# Mutating a minibinder against a stress-response A/B barrel protein

The target is a bacterial stress-response A/B barrel domain-containing protein.

Target sequence: MMKEYIFLFALLLAGHNGFAQKATLAPGAIIHQVFFWLEHPDAMEDKAALKEGLETLNGISEVEMLVLGEPASTMVREVVVSDWDVSEIMFFGSVEDQDIYQNHPLHQAFIKEYGQLWNKVVVFDICVD

Starting binder sequence: MTELEKRIKKEVEEFAEKHKGLPPKEGMKAFFKLLDQFNDEEQQLAWNFLYELAKKDKEIGKAFQGLFI

Backbone model:
Amino acid sequence: MMKEYIFLFALLLAGHNGFAQKATLAPGAIIHQVFFWLEHPDAMEDKAALKEGLETLNGISEVEMLVLGEPASTMVREVVVSDWDVSEIMFFGSVEDQDIYQNHPLHQAFIKEYGQLWNKVVVFDICVD
Amino acid sequence: MTELEKRIKKEVEEFAEKHKGLPPKEGMKAFFKLLDQFNDEEQQLAWNFLYELAKKDKEIGKAFQGLFI
């Protein structure tokens, strides 16, 4: 009885020591990064419309996170690609979840309704270690 | 595979072969025009079959790359 409580107590202390850890994604998770070049980059309404359309993708249960952005004002360097207009960053639990996303009716409706807004897209899919 | 799935698969395969090599914007427009001929169930099958073809054939993938971003 006393030995069981000592073991359980040590396990709880080890867990508390981990609270300051940096958050991590599980191995095999997918970070889906999409960068859009608009047909009309100076049209503020088109940029707003694209972002509004991208927000609708949060209705897809396999999308674990969605972050939208624009080029940051960080220091200019040759390695920085900053000539795109809108970014979409999404997390999926697996490749299979992204396959479901790619074939989801909400994703298909997004492409149909907003696909005319951009002239170029680049995608980086990252498999988490 | 159902008889419906076999029919839609064949139609999408013929469509993709006929339109491979198109610029991405033209490929996307052509596919939405094809979908206008289908009901909701058939459209979902067509999307699924095109996705699988695009993974296996580079020229299909290029023509329809705007659909799978």

Every structure and outcome here is a computed prediction, with no experimental confirmation.

(1) Q: The binder's F32 rests against target I111 and K112, its D36 grazes K112, and its W47 lies on target Q108. What is the expected effect of F32→Y/D36→A/W47→H on binding? A: Binding is expected to improve, and this candidate becomes the parent. Y32 keeps only K112, A36 has no steady contact, and H47 stays on Q108. Binder K55 gains a salt bridge to target D99 and the binder's F68 backbone bonds to target Q102, though contacts with target G115 and Q116 are lost. No single mutation can take the credit.

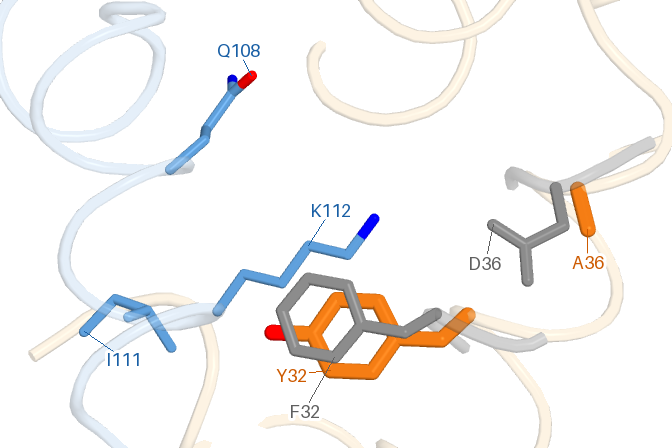
F32→Y and D36→A near target Q108, I111 and K112, with old side chains gray, new ones orange and target residues blue. In every panel, a dashed line is a polar contact in that particular model; some don't hold up in repeat predictions, and the text doesn't count them.

(2) Q: Binder K25 brushes target E39. In the binder's tail, the F68 backbone bonds to target Q102, while I69 nestles among target F36, I111, W118 and V121 and bonds through its backbone to target Q102 and H107. How does K25→T/F68→L/I69→M affect the bound state? A: It is predicted to be greatly destabilised. No reliable pose emerges, so there are no new contacts to explain the loss.

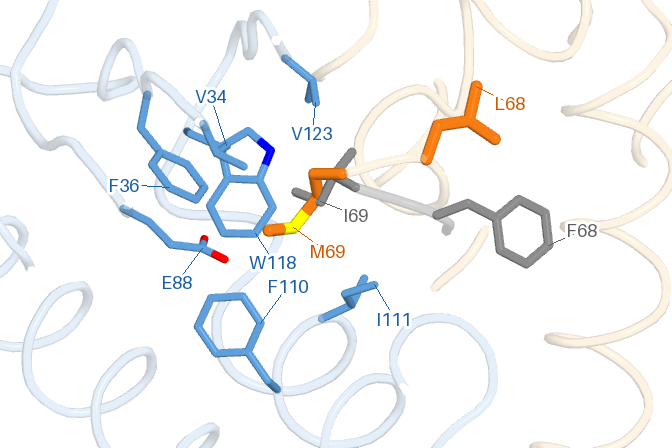
I69→M and F68→L with target F36, I111 and W118.

(3) Q: Binder Y32 leans on target K112, binder Q44 hydrogen-bonds to the backbone of target N103, and the F68 backbone holds target Q102. Does Y32→D/Q44→I/F68→L help or hurt binding? A: It hurts badly in the prediction. D32 and L68 only skim their old partners, and I44 has none. Isoleucine's side chain cannot hydrogen-bond, and loosening three attachments at once probably adds up.

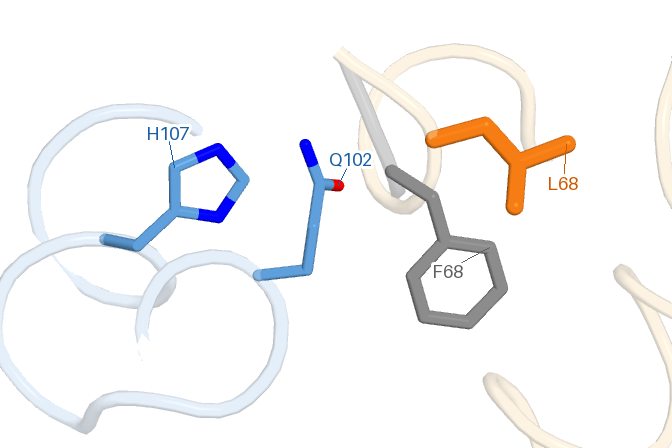
F68→L beside target Q102 and H107.

(4) Q: Binder Y51 hydrogen-bonds to target D99 and lies across D99, Q102 and N103, while the binder's Y32 and Q44 meet target K112 and N103. Would swapping the parent for Y32→N/Q44→T/Y51→K improve our hit? A: No, a large setback is predicted. N32 and K51 bond to the target backbone at K112 and Q102, but T44 merely grazes target Q108, and binder K55 loses its salt bridge. The new bonds seem poor compensation for losing a ring and both links to D99.

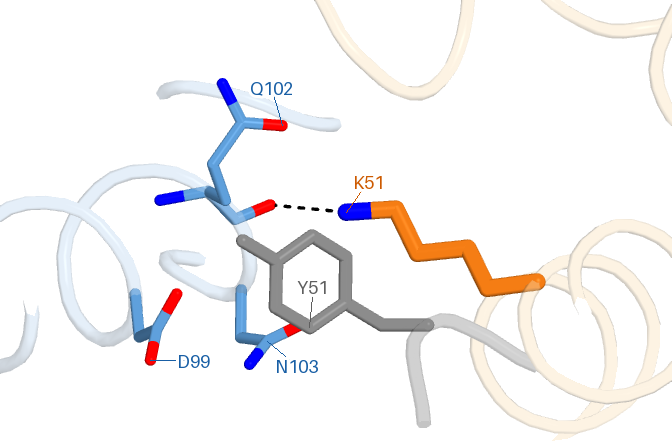
Y51→K with target D99, Q102 and N103.

(5) Q: Binder Y32 touches target K112, binder K62 has no steady partner, and I69 occupies the target's hydrophobic patch around F36 and W118. What does Y32→F/K62→R/I69→V do to recognition? A: Predicted recognition suffers. F32 meets target I111, G115 and Q116, and R62 stays unengaged. V69 gains target V34 but leaves I111, and its backbone bonds move to target H32 and Y101. The shorter valine may reseat the tail, though position 32 could also be responsible.

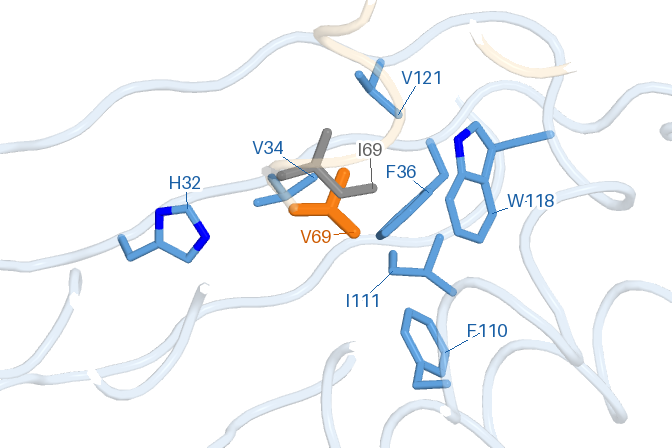
I69→V among target H32, V34, F36, I111, W118 and V121.

(6) Q: The binder's Y32, K55 and F68 engage target K112, D99 and Q102, respectively. What should Y32→L/K55→G/F68→N do to binding? A: It is expected to diminish binding sharply. The binder shifts, with L32 against target I111, K112, G115 and Q116 and the N68 backbone bonded to target H32. Glycine removes the salt bridge and may also loosen the binder's third helix.

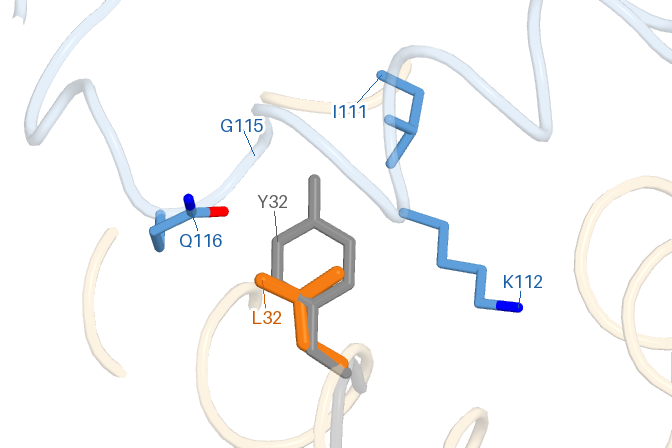
Y32→L near target I111, K112, G115 and Q116, with the old binder laid onto the new pose.

(7) Q: Binder H47 sits on target Q108, binder L67 lightly touches target Q102, H107 and I111, and the F68 backbone bonds to Q102. How would you characterise the impact of H47→T/L67→Y/F68→Q on the bound state? A: The modelled complex is strongly destabilised. The binder cannot be placed with confidence, which leaves the cause open.

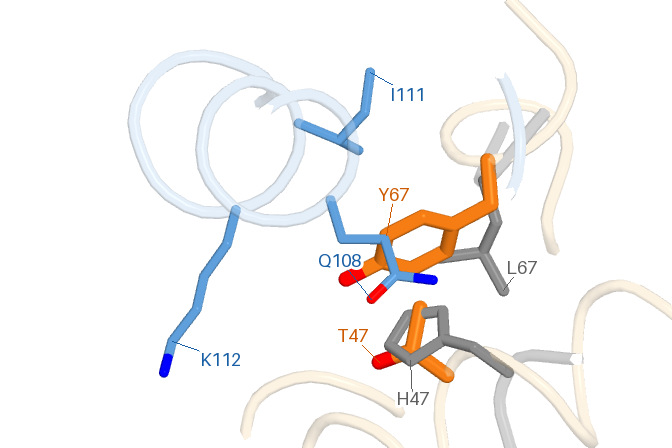
L67→Y and H47→T with target Q108, I111 and K112.

(8) Q: Y32, on the binder's second helix, rests on target K112. Does Y32→F alone hurt or help? A: It hurts predicted binding. F32 keeps K112 and adds target I111, and binder H47 picks up a hydrogen bond to target N103. These gains don't explain the decline, but in this parent the ring is favored with its hydroxyl.

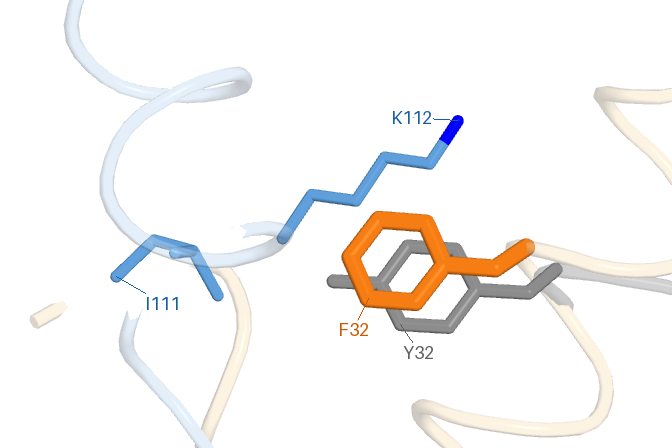
Y32→F beside target I111 and K112.

(9) Q: Binder H47 lies on target Q108, binder N48 skims target N103, and I69 fills the hydrophobic patch. Would H47→S/N48→Y/I69→Q be an improvement on the parent? A: No, it is a major predicted setback. S47 and Y48 make only glancing contact. Q69 retains target I111 and V121 but loses F36 and W118, plausibly because a polar amide is a poor partner for those aromatic rings.

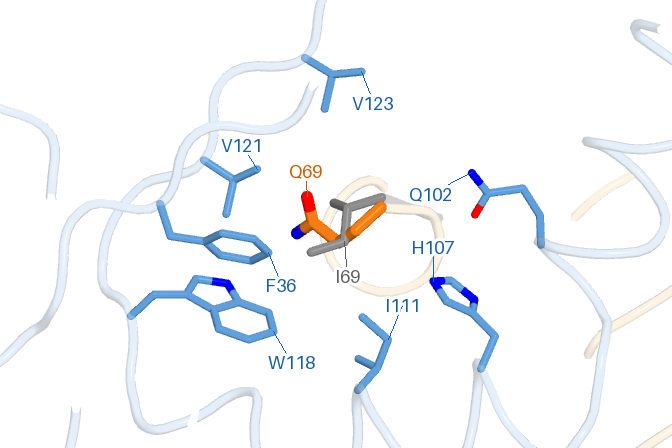
I69→Q with target F36, Q102, I111, W118 and V121.

(10) Q: Binder Y32 contacts target K112, while the binder's N48 just reaches target N103 and its L67 brushes target Q102, H107 and I111. How does Y32→M/N48→Y/L67→I affect recognition? A: Modelled recognition suffers greatly. All three positions keep similar contacts, but binder Q44 loses its bond to N103 and binder K55 its salt bridge to target D99. The damage may therefore be indirect.

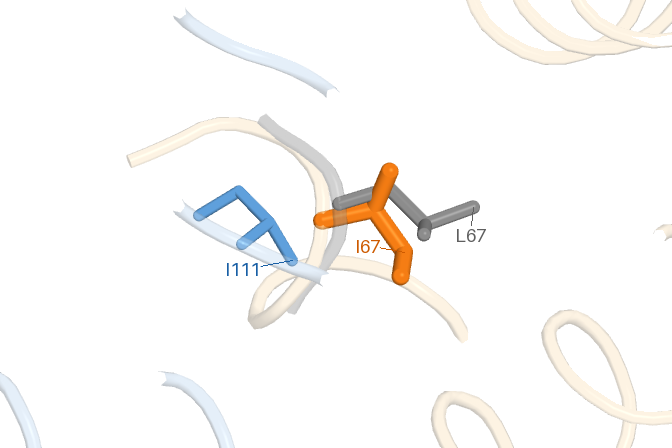
L67→I next to target I111.

(11) Q: Binder K55 pairs with target D99, the F68 backbone bonds to target Q102, and I69 sits in the hydrophobic patch. What is the expected effect of K55→R/F68→L/I69→K? A: Binding is expected to fall steeply, and no trustworthy pose is found. Placing a charged lysine among nonpolar residues is a plausible cause, although this candidate doesn't isolate it.

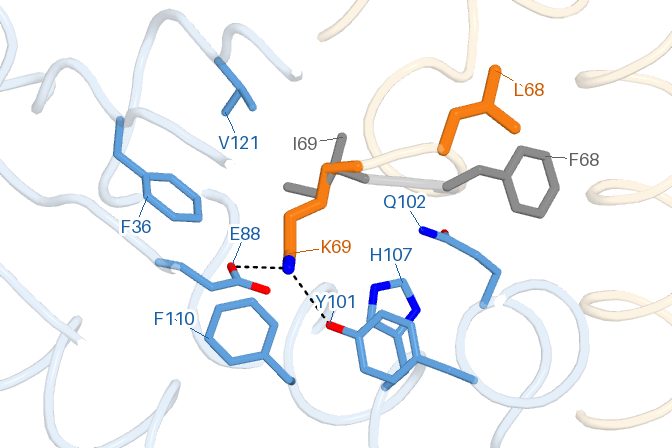
I69→K and F68→L with target F36, E88, Q102, H107 and V121.

(12) Q: G66, in the binder's fourth helix, scarcely reaches target I111. What happens to the bound state with G66→W? A: It is predicted to be heavily destabilised. W66 presses on I111 and binder M28 regains target G115, while binder Q44 loses its bond to target N103. In this parent, the bulky ring may have no comfortable place to settle.

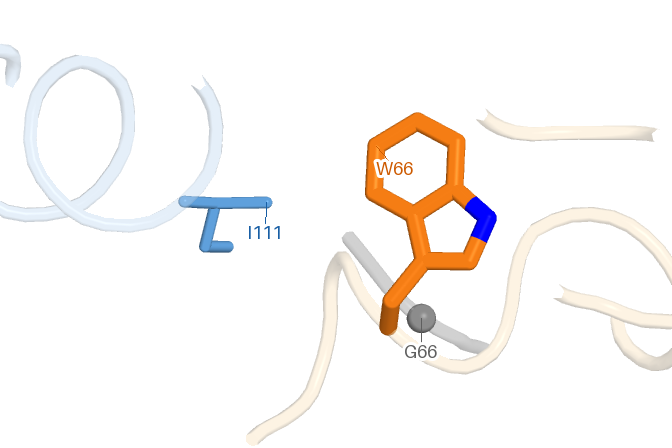
G66→W beside target I111.

(13) Q: Along the binder's third helix, Q44 bonds to the backbone of target N103, H47 rests on target Q108, and N48 grazes N103. Does Q44→F/H47→T/N48→H help or hurt? A: It hurts computed binding severely. F44 lies on target P105, T47 keeps Q108, and H48 remains marginal. Nonpolar contact may not repay the lost glutamine bond, and the binder's F68 backbone also lets go of target Q102.

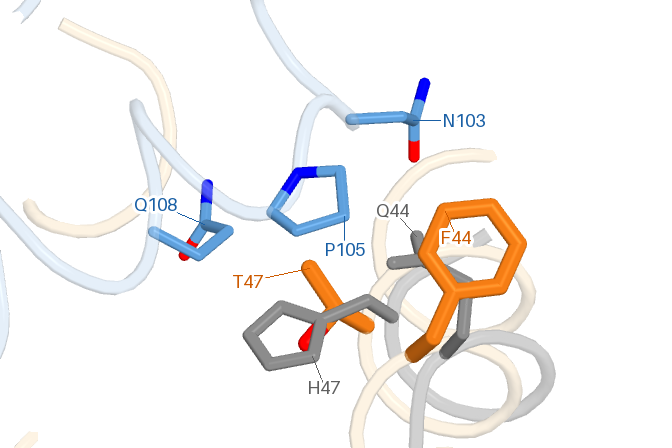
Q44→F and H47→T with target N103, P105 and Q108.

(14) Q: The binder's Y32 and H47 lean on target K112 and Q108, and its G66 skims target I111. Would trading the parent for Y32→F/H47→W/G66→W improve our hit? A: Yes, an improvement is predicted, and this is the new parent. F32 covers I111 and K112, W47 stays on Q108, and W66 now lies against target W118, N119 and V121. Binder M28 gains target I111 and G115, and I69 adds target V123. Since Y32→F and G66→W each hurt alone, the benefit depends on context. Perhaps W47 seats the binder so that W66 reaches the hydrophobic patch, but H47→W is untested by itself.

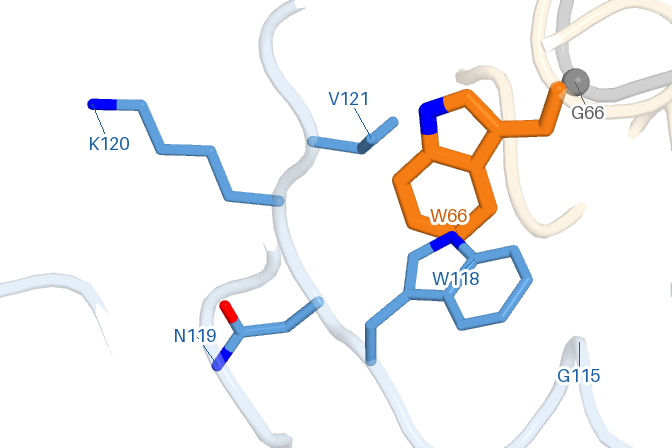
G66→W with target G115, W118, N119, K120 and V121.

(15) Q: Binder I69 now touches target F36, I111, W118, V121 and V123, with backbone bonds to target Q102 and H107. How does I69→L change recognition? A: Predicted recognition looks essentially the same, so the parent keeps isoleucine. L69 holds I111, W118, V121 and the H107 bond. A hydrophobic side chain of equal size apparently serves about as well, even with fewer partners.

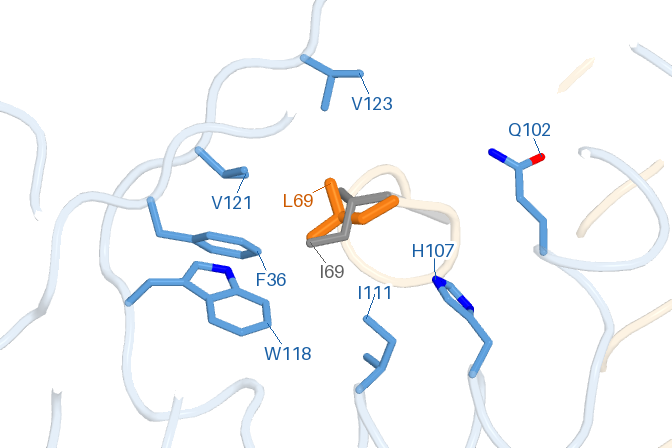
I69→L among target F36, H107, I111, W118, V121 and V123.

(16) Q: L35, on the binder's second helix, has no steady contact with the target. What effect should L35→Y have on binding? A: It is expected to enhance binding, and this candidate becomes the parent. Y35 both lies against target Q108 and hydrogen-bonds to it. Binder Q44 now bonds to Q108 and the target's N103 backbone, and binder W47 to the target's Q102 backbone, while binder K25 releases target W118. Tyrosine's reach and hydroxyl likely help organise this polar network.

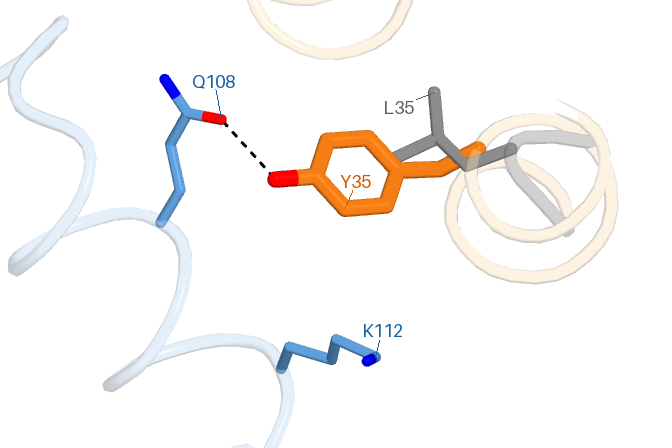
L35→Y near target Q108 and K112.

(17) Q: Binder K29 brushes target Q116, the F68 backbone bonds to target Q102, and I69 fills the hydrophobic patch. What is the impact of K29→L/F68→P/I69→T on the bound state? A: It is destabilised in the model. L29 settles on Q116, P68 and T69 both make backbone bonds to target H32, and T69 touches target V34, F36 and V121. Binder W66 loses target W118, N119 and V121. A stiff proline and a smaller, more polar threonine may redirect the tail at the tryptophan's expense.

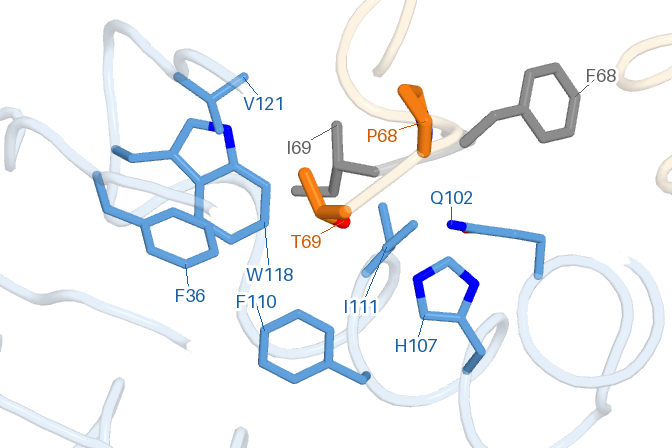
I69→T and F68→P with target F36, Q102, I111, W118 and V121.

The best design overall is candidate 16, whose predicted binding is far better than the start's and whose interface is modelled with confidence. Positions 32 and 47 are back to their starting residues, so its net mutations are L35→Y/D36→A/G66→W.

Final binder sequence: MTELEKRIKKEVEEFAEKHKGLPPKEGMKAFFKLYAQFNDEEQQLAWNFLYELAKKDKEIGKAFQWLFI

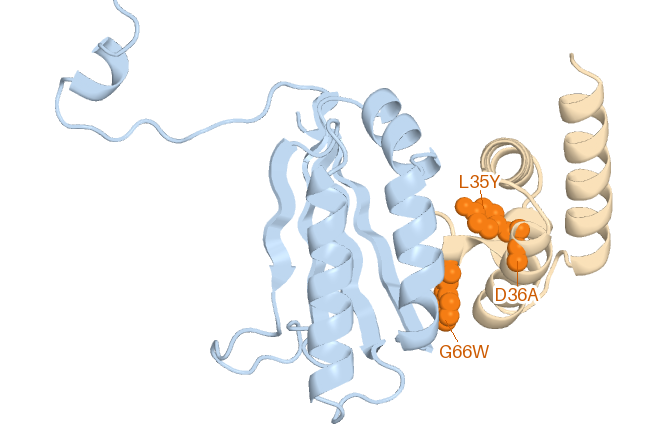
The whole final complex, with the target pale blue, the binder pale orange and side chains that differ from the start as orange spheres.

For the target's hydrophobic patch of F36, I111, W118, V121 and V123, the predictions favor isoleucine or leucine at binder position 69. They favor tryptophan at 66 alongside it, but that benefit appears only in the company of binder F32 and W47. The binder's M28 and F32 extend the nonpolar cover over target I111, K112 and G115. Position 32 does best with an aromatic ring, and tyrosine is preferred there when position 47 is histidine.

For the target's polar stretch from D99 to Q108, the predictions favor side chains that hydrogen-bond, especially rings that can also lie flat against it. Binder Y35 and Q44 meet target Q108, binder W47 meets the backbone of target Q102, and binder Y51 meets target D99. Y35 has the cleanest support, since it improves the prediction as a single mutation. Elsewhere, binder K25 supplies a positive charge for target E39.

The predictions disfavor polar or charged residues at binder position 69, replacement of binder F68, and mutations that strip the polar links of binder Q44, Y51 or K55. Each of these warnings rests on candidates with several mutations, so the individual costs remain uncertain.